Interviewer: The target is late endosomal/lysosomal adaptor and MAPK and MTOR activator 5 from a mollusc, possibly a single domain of it, and the binder is a nanobody.

Target sequence: MEKSLEKHLEETFKIPGVSGIICTDEQGLCLASKGVSNSNCSGSIASVAQQAEHLRKTSNSPSIYIESENGNLLIGRRENITMAIFKSD

Starting nanobody: QVQLQESGGGLVQAGGSLRLSCAASGYIEDFVPIGWYRQAPGKEREFVAAIILGVLLRYADSVKGRFTISRDNAKNTVYLQMNSLKPEDTAVYYCAAQRFRGRRLDHYWGQGTQVTVSS

The predicted pose of the binder on its target:
């Protein structure tokens, strides 16, 4: 993993309400993570982002917000990197 | 290279309002977070507000309810509307953003704009 990517995730992780972050490549390989104990979902996160692009064609990939009783998840794809942000609130 | 330029700072009396602008030379929607930090004399730079992945708004507790972050994608500009200003808000305000460049997460800072709140 790139040291600069993990360092910059630490800065994002400090933004209020962020409890975890996963970044993946195009194939769903976890490139970096913070605040998550299990990155097995990195493939699913990347697949969700890729399929969402087929539903809405924009200059950037759509942002995907998933609400659940166990927490909320924000997914976005930029420059072939998929970022998932886990929120405690 | 991405450049960020702040404007809108100045001197204002306590209780007043200012609107800061951050003009970006790249597409604003490309930034993972883009937002505002501030640094008062003799203090460390602190987080103020950010837009994450274009949709999620976050604020420092000290500014919630008084400051509003927004964006105008057509102008590639992010705004910070600051209301009910207090002397404690006096600082240099910096626009800051991160964007992927390949597998790197590049970090960009503007030069800053001075906000001074007099009592």
């Amino acid at each position: 993993m790139e040291k600069s990517l993990e360092k910059h995730l630490e800065e994002t992780f400090k933004i209020p309400g962020v409890s975890g972050i996963i970044c993946t490549d195009e194939q769903g390989l976890c490139l970096a993570s913070k605040g998550v104990s299990n990155s097995n979902c990195s493939g699913s996160i990347a697949s969700v982002a890729q399929q969402a692009e087929h539903l809405r064609k924009t200059s950037n990939s759509p942002s995907i917000y998933i609400e659940s009783e166990n927490g909320n998840l924000l997914i976005g794809r930029r420059e072939n990197i998929t970022m998932a942000i886990f929120k405690s609130d | 290279q991405v450049q960020l330029q702040e404007s809108g700072g100045g001197l204002v009396q306590a209780g007043g309002s200012l609107r800061l602008s951050c003009a970006a030379s790249g597409y604003i929607e490309d930034f993972v977070p883009i937002g505002w930090y501030r640094q008062a004399p003799g203090k460390e730079r602190e987080f103020v507000a950010a837009i994450i992945l274009g949709v999620l708004l976050r604020y420092a507790d000290s500014v919630k309810g008084r400051f509003t972050i927004s964006r105008d994608n057509a102008k590639n500009t992010v705004y910070l509307q600051m209301n009910s200003l207090k002397p404690e808000d006096t600082a240099v305000y910096y626009c800051a953003a991160q964007r992927f460049r390949g597998r790197r997460l590049d970090h960009y800072w503007g030069q800053g704009t001075q906000v001074t709140v007099s009592s």

What does the site look like?

Designer: It spans helices, largely hydrophobic strands, and loops bearing charged side chains. Every structure and binding effect discussed here is a computational prediction, not a measurement. Residues are numbered sequentially along each chain, without an antibody scheme.

Interviewer: The first round changes the nanobody's CDR2 loop with Leu53Ser. What happens?

Designer: Predicted affinity falls. Leu53 rests against the target's Leu74, Gly76, Arg78 and Ile85, with a backbone hydrogen bond to Ser63. The serine variant cannot be placed reliably, but a small polar side chain probably leaves that surface poorly covered. The starting design remains the current lead.

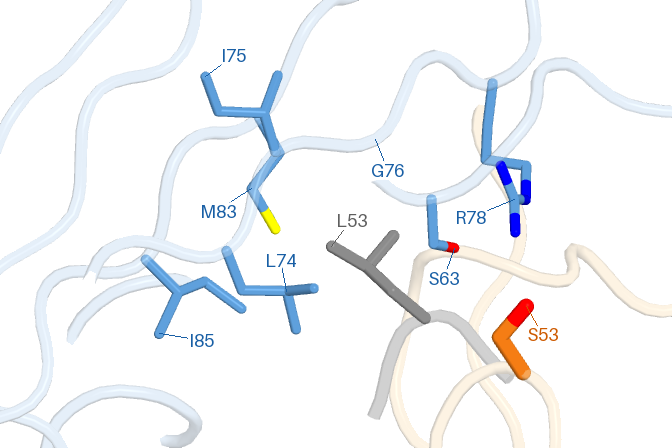
Leu53Ser is overlaid on the earlier pose, with the old side chain gray, the new one orange, and target residues including Ser63, Leu74 and Arg78 blue. The close-ups each come from a single predicted structure, whose polar contacts are dashed; some don't hold up in repeat predictions, and the text doesn't count them.

Interviewer: What about His107Arg, in CDR3?

Designer: It is expected to reduce affinity sharply, and is dropped. His107 only grazes the target's Glu11. Arginine might seem a natural partner for glutamate, but the variant has no dependable pose, and such a faint original contact doesn't explain the loss.

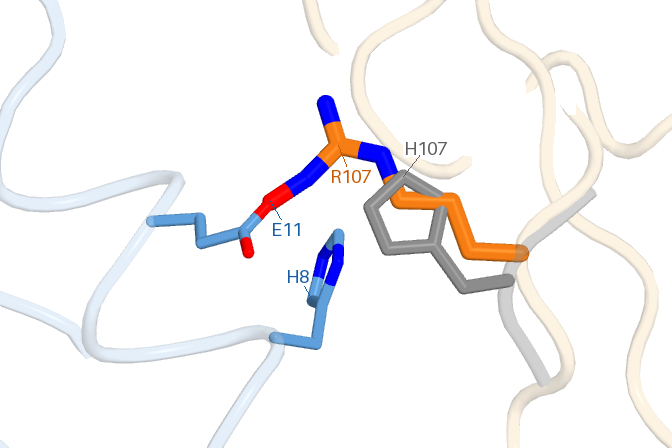
His107Arg is shown beside the target's His8 and Glu11.

Interviewer: How do Ile52Leu and Arg58Gln fare together in CDR2?

Designer: They bring a large predicted gain, and both enter the current lead. Residue 52 switches its packing from the target's Ile15 to Ile85. Arg58 forms a salt bridge with target Asp89 but sits near the positive Lys87. Gln58 gives up that bridge, packs against and hydrogen-bonds to Lys87, and keeps the contacts with target Ile15 and the Pro16 backbone.

Elsewhere, the nanobody's Leu56 gains target Tyr65 and its Phe100 gains Cys23, while its Val55 leaves Leu74. Trading charge repulsion for a hydrogen bond plausibly helps, as may leucine's different branching, but neither mutation can be credited alone.

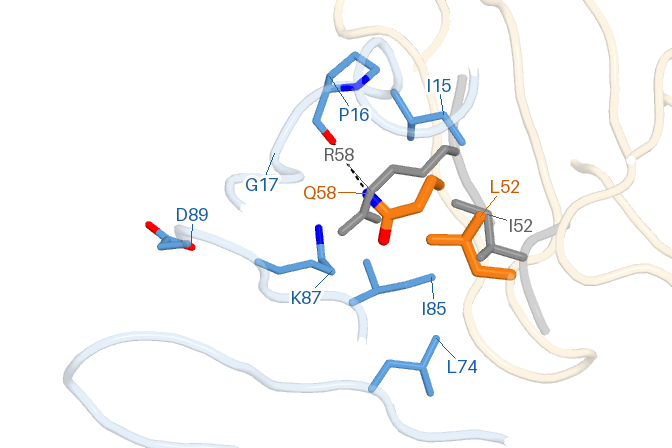
Ile52Leu and Arg58Gln appear with target residues including Ile15, Ile85, Lys87 and Asp89.

Interviewer: On that background, what do Arg104Ser and His107Arg do in CDR3?

Designer: The pair ranks far lower and is discarded. In the current lead, Arg104 has no stable partner, while His107 lies against the target's helix at His8 and Glu11. Disturbing that fit may matter, although the variant's placement is too uncertain to tell.

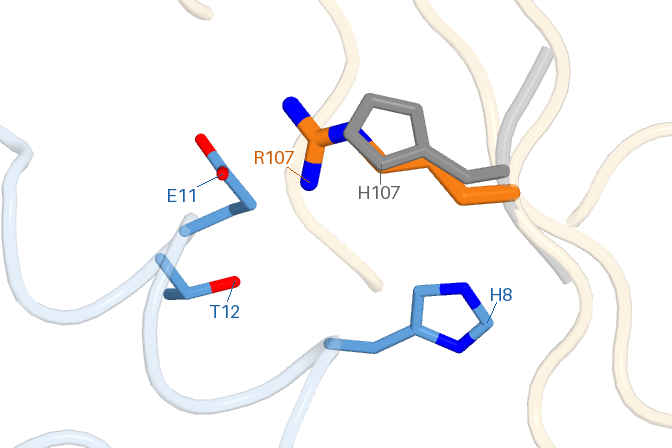
His107Arg is drawn with the target's His8, Glu11 and Thr12.

Interviewer: Suppose His107Arg comes with another CDR3 mutation, Gln98Glu?

Designer: Predicted affinity falls steeply, so neither stays. Gln98 hydrogen-bonds to the target's Thr12 and His8 backbone. Glu98 touches and hydrogen-bonds to His8 but loses Thr12. Arg107 forms a salt bridge with target Glu11 but leaves His8. Meanwhile, target Arg78 pairs with the nanobody's Asp30 and loses its contacts with Glu29 and Leu53. The new salt bridges apparently don't make up for what is lost.

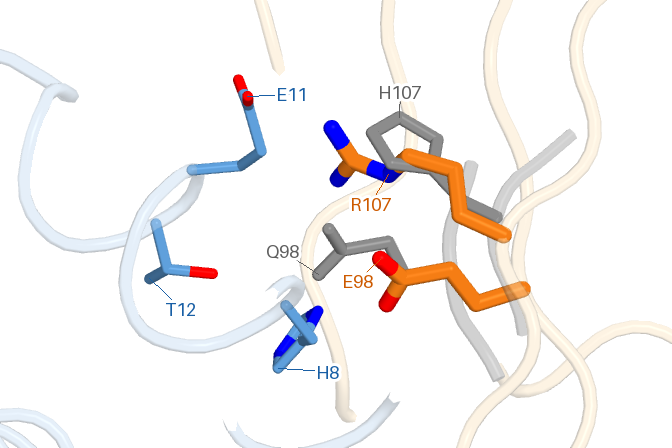
Gln98Glu and His107Arg are shown near the target's His8, Glu11 and Thr12.

Interviewer: And His107Arg alone on the current lead?

Designer: That variant is predicted to bind far more weakly, so histidine stays. No trustworthy pose emerges. My inference is that the compact ring fits against target His8 and Glu11 better than a long, flexible, charged chain.

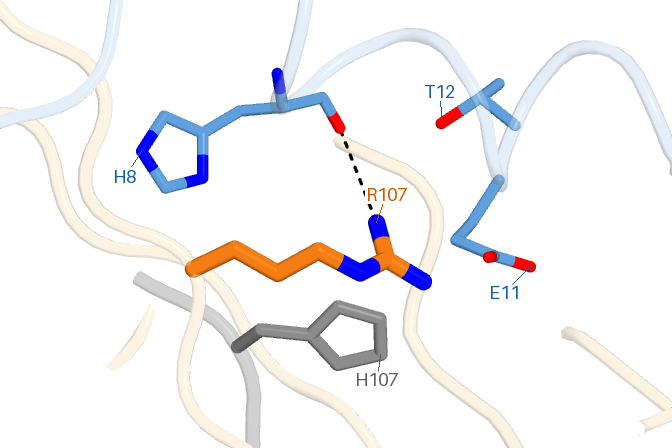
The single mutation His107Arg appears with the target's His8, Glu11 and Thr12.

Interviewer: What comes of combining Gln98Glu with Arg104Ser?

Designer: A large predicted loss, leaving the current lead unchanged. The pair alters a hydrogen-bonding partner of target His8 and Thr12, removes an arginine with no settled contact, and shifts CDR3 toward negative charge. The new contacts are uncertain, and this round cannot separate those effects.

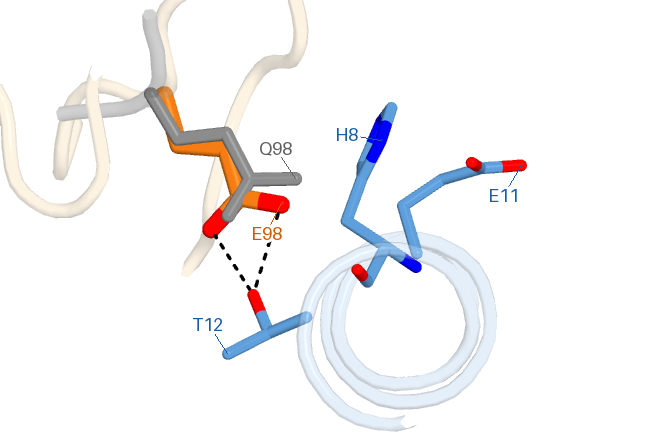
Gln98Glu is drawn beside the target's His8, Glu11 and Thr12.

Interviewer: How about Leu57Pro in CDR2, together with His107Arg?

Designer: This ranks much lower and is set aside. Neither leucine nor proline at 57 holds a target contact, and here Arg107 retains the packing against target His8 and Glu11. However, target Arg78 again trades the nanobody's Glu29 and Leu53 for Asp30, while nanobody Phe31 settles against target Arg78 and Met83. The damage may therefore be indirect.

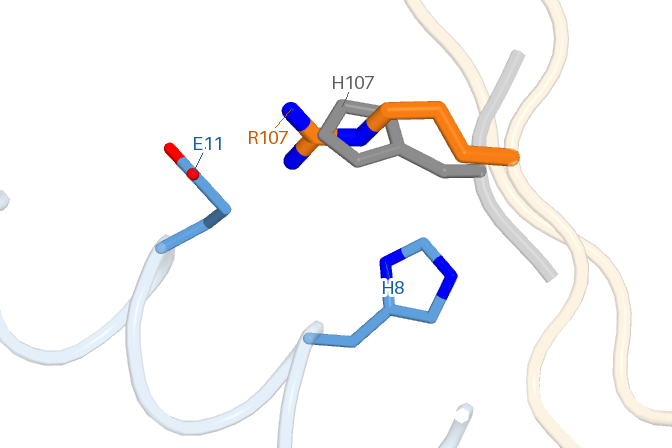
His107Arg is pictured with the target's His8 and Glu11.

Interviewer: What does Gln98Glu do by itself?

Designer: It is expected to reduce affinity greatly, so glutamine is retained. Glutamine's amide can both donate and accept hydrogen bonds, whereas charged glutamate only accepts them and is costly to shield from water. That probably suits the target's Thr12 and His8 backbone less well, though there is no reliable pose to confirm it.

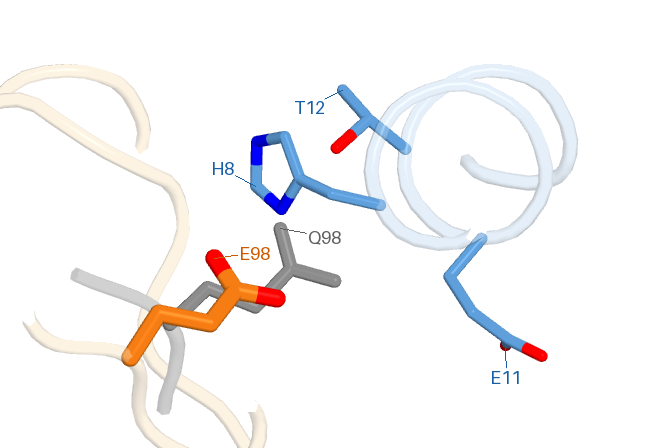
The single mutation Gln98Glu appears with the target's His8, Glu11 and Thr12.

Interviewer: Further along CDR3, what is the effect of Arg103Gly?

Designer: Predicted affinity falls a long way, and the mutation is rejected. Arg103 makes a salt bridge with the target's Asp25 and leans against Leu31, while glycine keeps neither contact. Arginine seems suited to this spot because it offers both a charged tip and a hydrocarbon stem. Glycine may also loosen the loop.

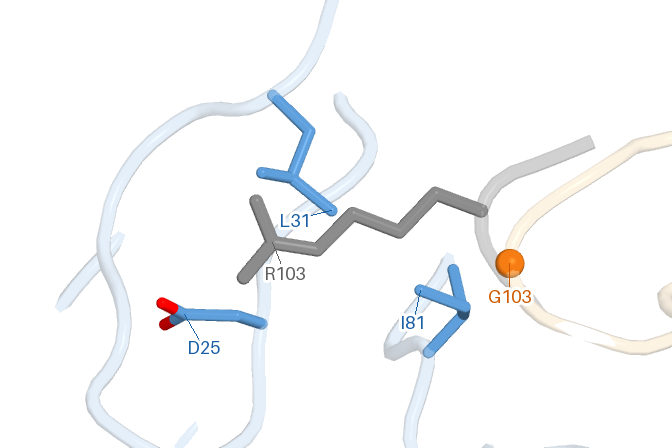
Arg103Gly is shown with the target's Asp25, Leu31 and Ile81.

Interviewer: How does Asp30Ser in CDR1 do alongside Leu53Asn?

Designer: The combination ranks far lower and isn't kept. Asp30 only brushes target Arg78, whereas Leu53 covers target Leu74, Gly76 and Arg78 and makes backbone hydrogen bonds to Ser63 and Arg78. Losing leucine's packing is a plausible cause, but the variant's position is unresolved and either mutation could contribute.

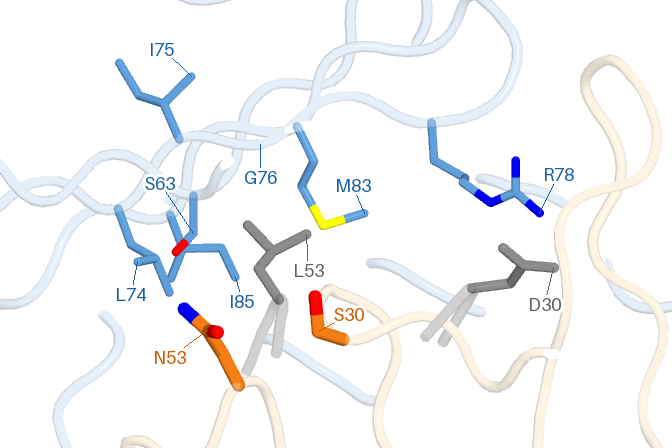
Asp30Ser and Leu53Asn appear with target residues including Ser63, Leu74, Gly76 and Arg78.

Interviewer: And Leu53Gly with the CDR3 mutation Leu105Tyr?

Designer: They give a large predicted loss, so both leucines stay. Leu105 nestles against the target's Leu5 and His8, with a backbone hydrogen bond to His8. Tyrosine might crowd that helix, while glycine at 53 removes the side chain covering the strands. Without a credible pose or separate variants, both ideas remain conjecture.

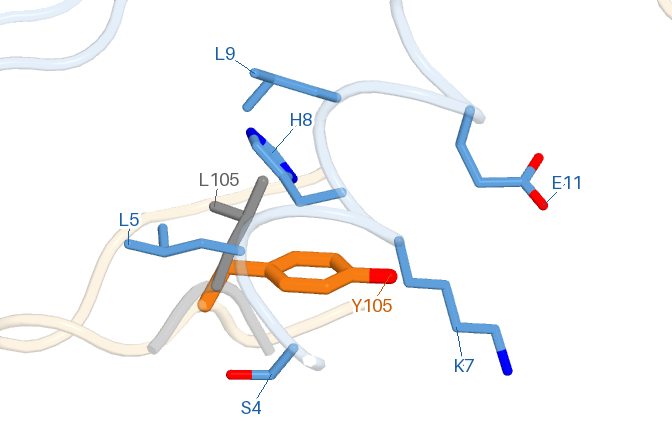
Leu105Tyr is drawn among target residues including Leu5, His8 and Leu9.

Interviewer: What happens with Leu57Pro alone?

Designer: It is predicted to bind much more weakly and is dropped. Position 57 has no lasting target contact before or after. Yet the nanobody's Glu29 and Leu53 lose target Arg78, its Asp30 bridges to that arginine, and its Phe31 meets target Arg78 and Ile81. Proline restricts the backbone and lacks an amide hydrogen, so it may distort the support for neighbouring contact residues.

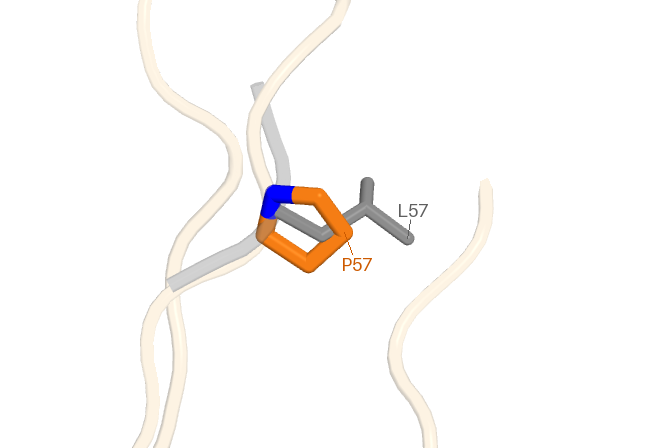
Leu57Pro is shown with no target residue close enough to draw.

Interviewer: How does Leu53Asn fare on its own?

Designer: It ranks far lower and isn't carried forward. Its pose is uncertain, but asparagine is close to leucine in shape, which suggests that the patch at target Leu74, Gly76 and Arg78 needs a hydrophobic partner as well as a bulky one. The serine and glycine variants fit that reading.

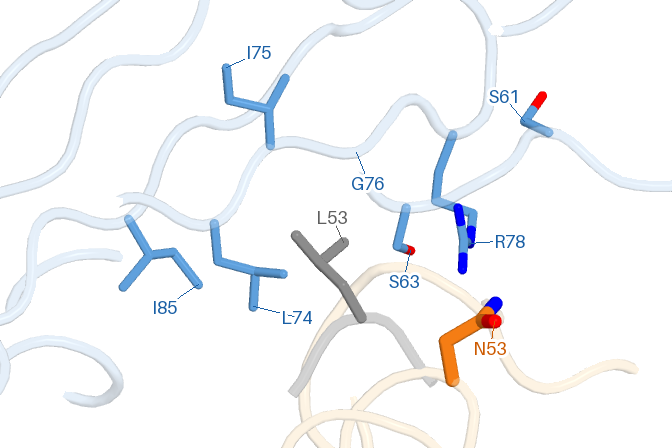
Leu53Asn is overlaid on the earlier pose beside target residues including Ser63, Leu74, Gly76 and Arg78.

Interviewer: What about Gly102Ala and Arg103Glu in CDR3?

Designer: Predicted affinity falls heavily, and the current lead stands. Gly102 skims target Glu79 and Ile81, and Arg103 engages target Asp25 and Leu31, but neither replacement holds a contact. The pose shifts, with target Arg78 again exchanging the nanobody's Glu29 and Leu53 for Asp30. As with glycine at 103, losing arginine's contacts could suffice, and Asp25 may also repel glutamate. Alanine's share is unknown.

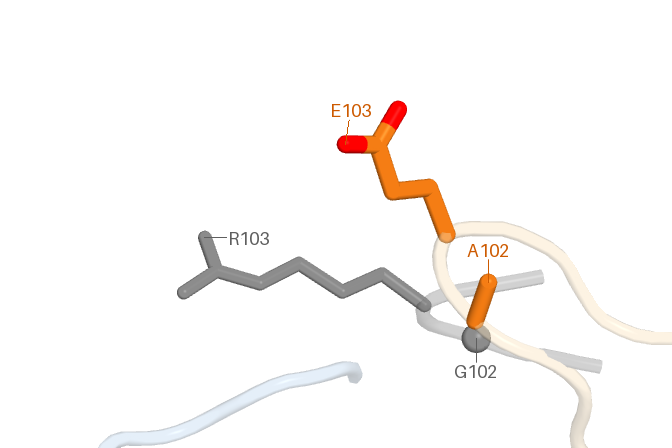
Gly102Ala and Arg103Glu are shown with the old binder laid onto the new pose and no target residue close enough to draw.

Interviewer: How does Pro33Ser, in CDR1, turn out?

Designer: It is expected to enhance affinity, and it joins the current lead. Pro33 lightly touches target Thr12, while Ser33 has no consistent contact, and the nanobody's Leu105 loses its packing against target Leu5. These contacts don't explain the gain, though serine might let the backbone relax.

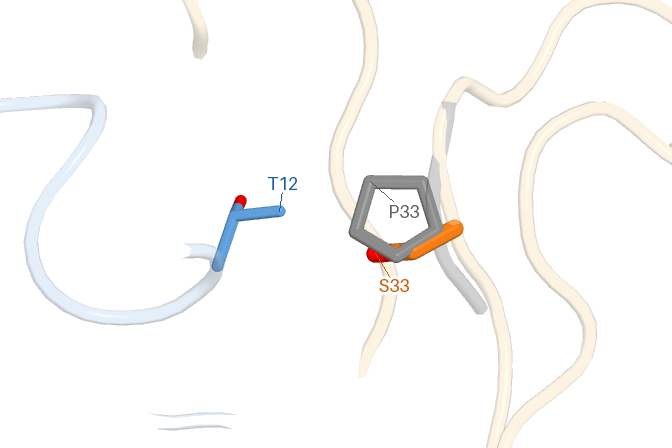
Pro33Ser is shown near the target's Thr12.

Interviewer: Which design is best overall?

Designer: The one carrying Pro33Ser, Ile52Leu and Arg58Gln. It is predicted to bind far more tightly than the start, with a confidently modelled interface.

Final nanobody: QVQLQESGGGLVQAGGSLRLSCAASGYIEDFVSIGWYRQAPGKEREFVAAILLGVLLQYADSVKGRFTISRDNAKNTVYLQMNSLKPEDTAVYYCAAQRFRGRRLDHYWGQGTQVTVSS

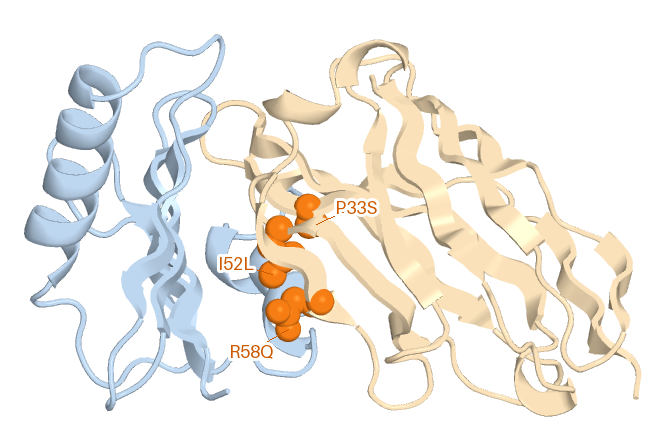
The final complex shows the target in pale blue and the nanobody in pale orange, with the Pro33Ser, Ile52Leu and Arg58Gln side chains as orange spheres.

Interviewer: What does this target want from a binder?

Designer: The predictions favor hydrophobic cover for the target's strands, from the nanobody's Leu53 along with Leu52, Leu56 and Phe100. They favor Gln98 and His107 against the helix, Arg103 beside target Asp25, and serine over proline at 33. Together with Leu52, they also favor a neutral amide at 58 near target Lys87. They disfavor small or polar residues at 53, proline at 57, glutamate at 98, arginine at 107, and losing Arg103.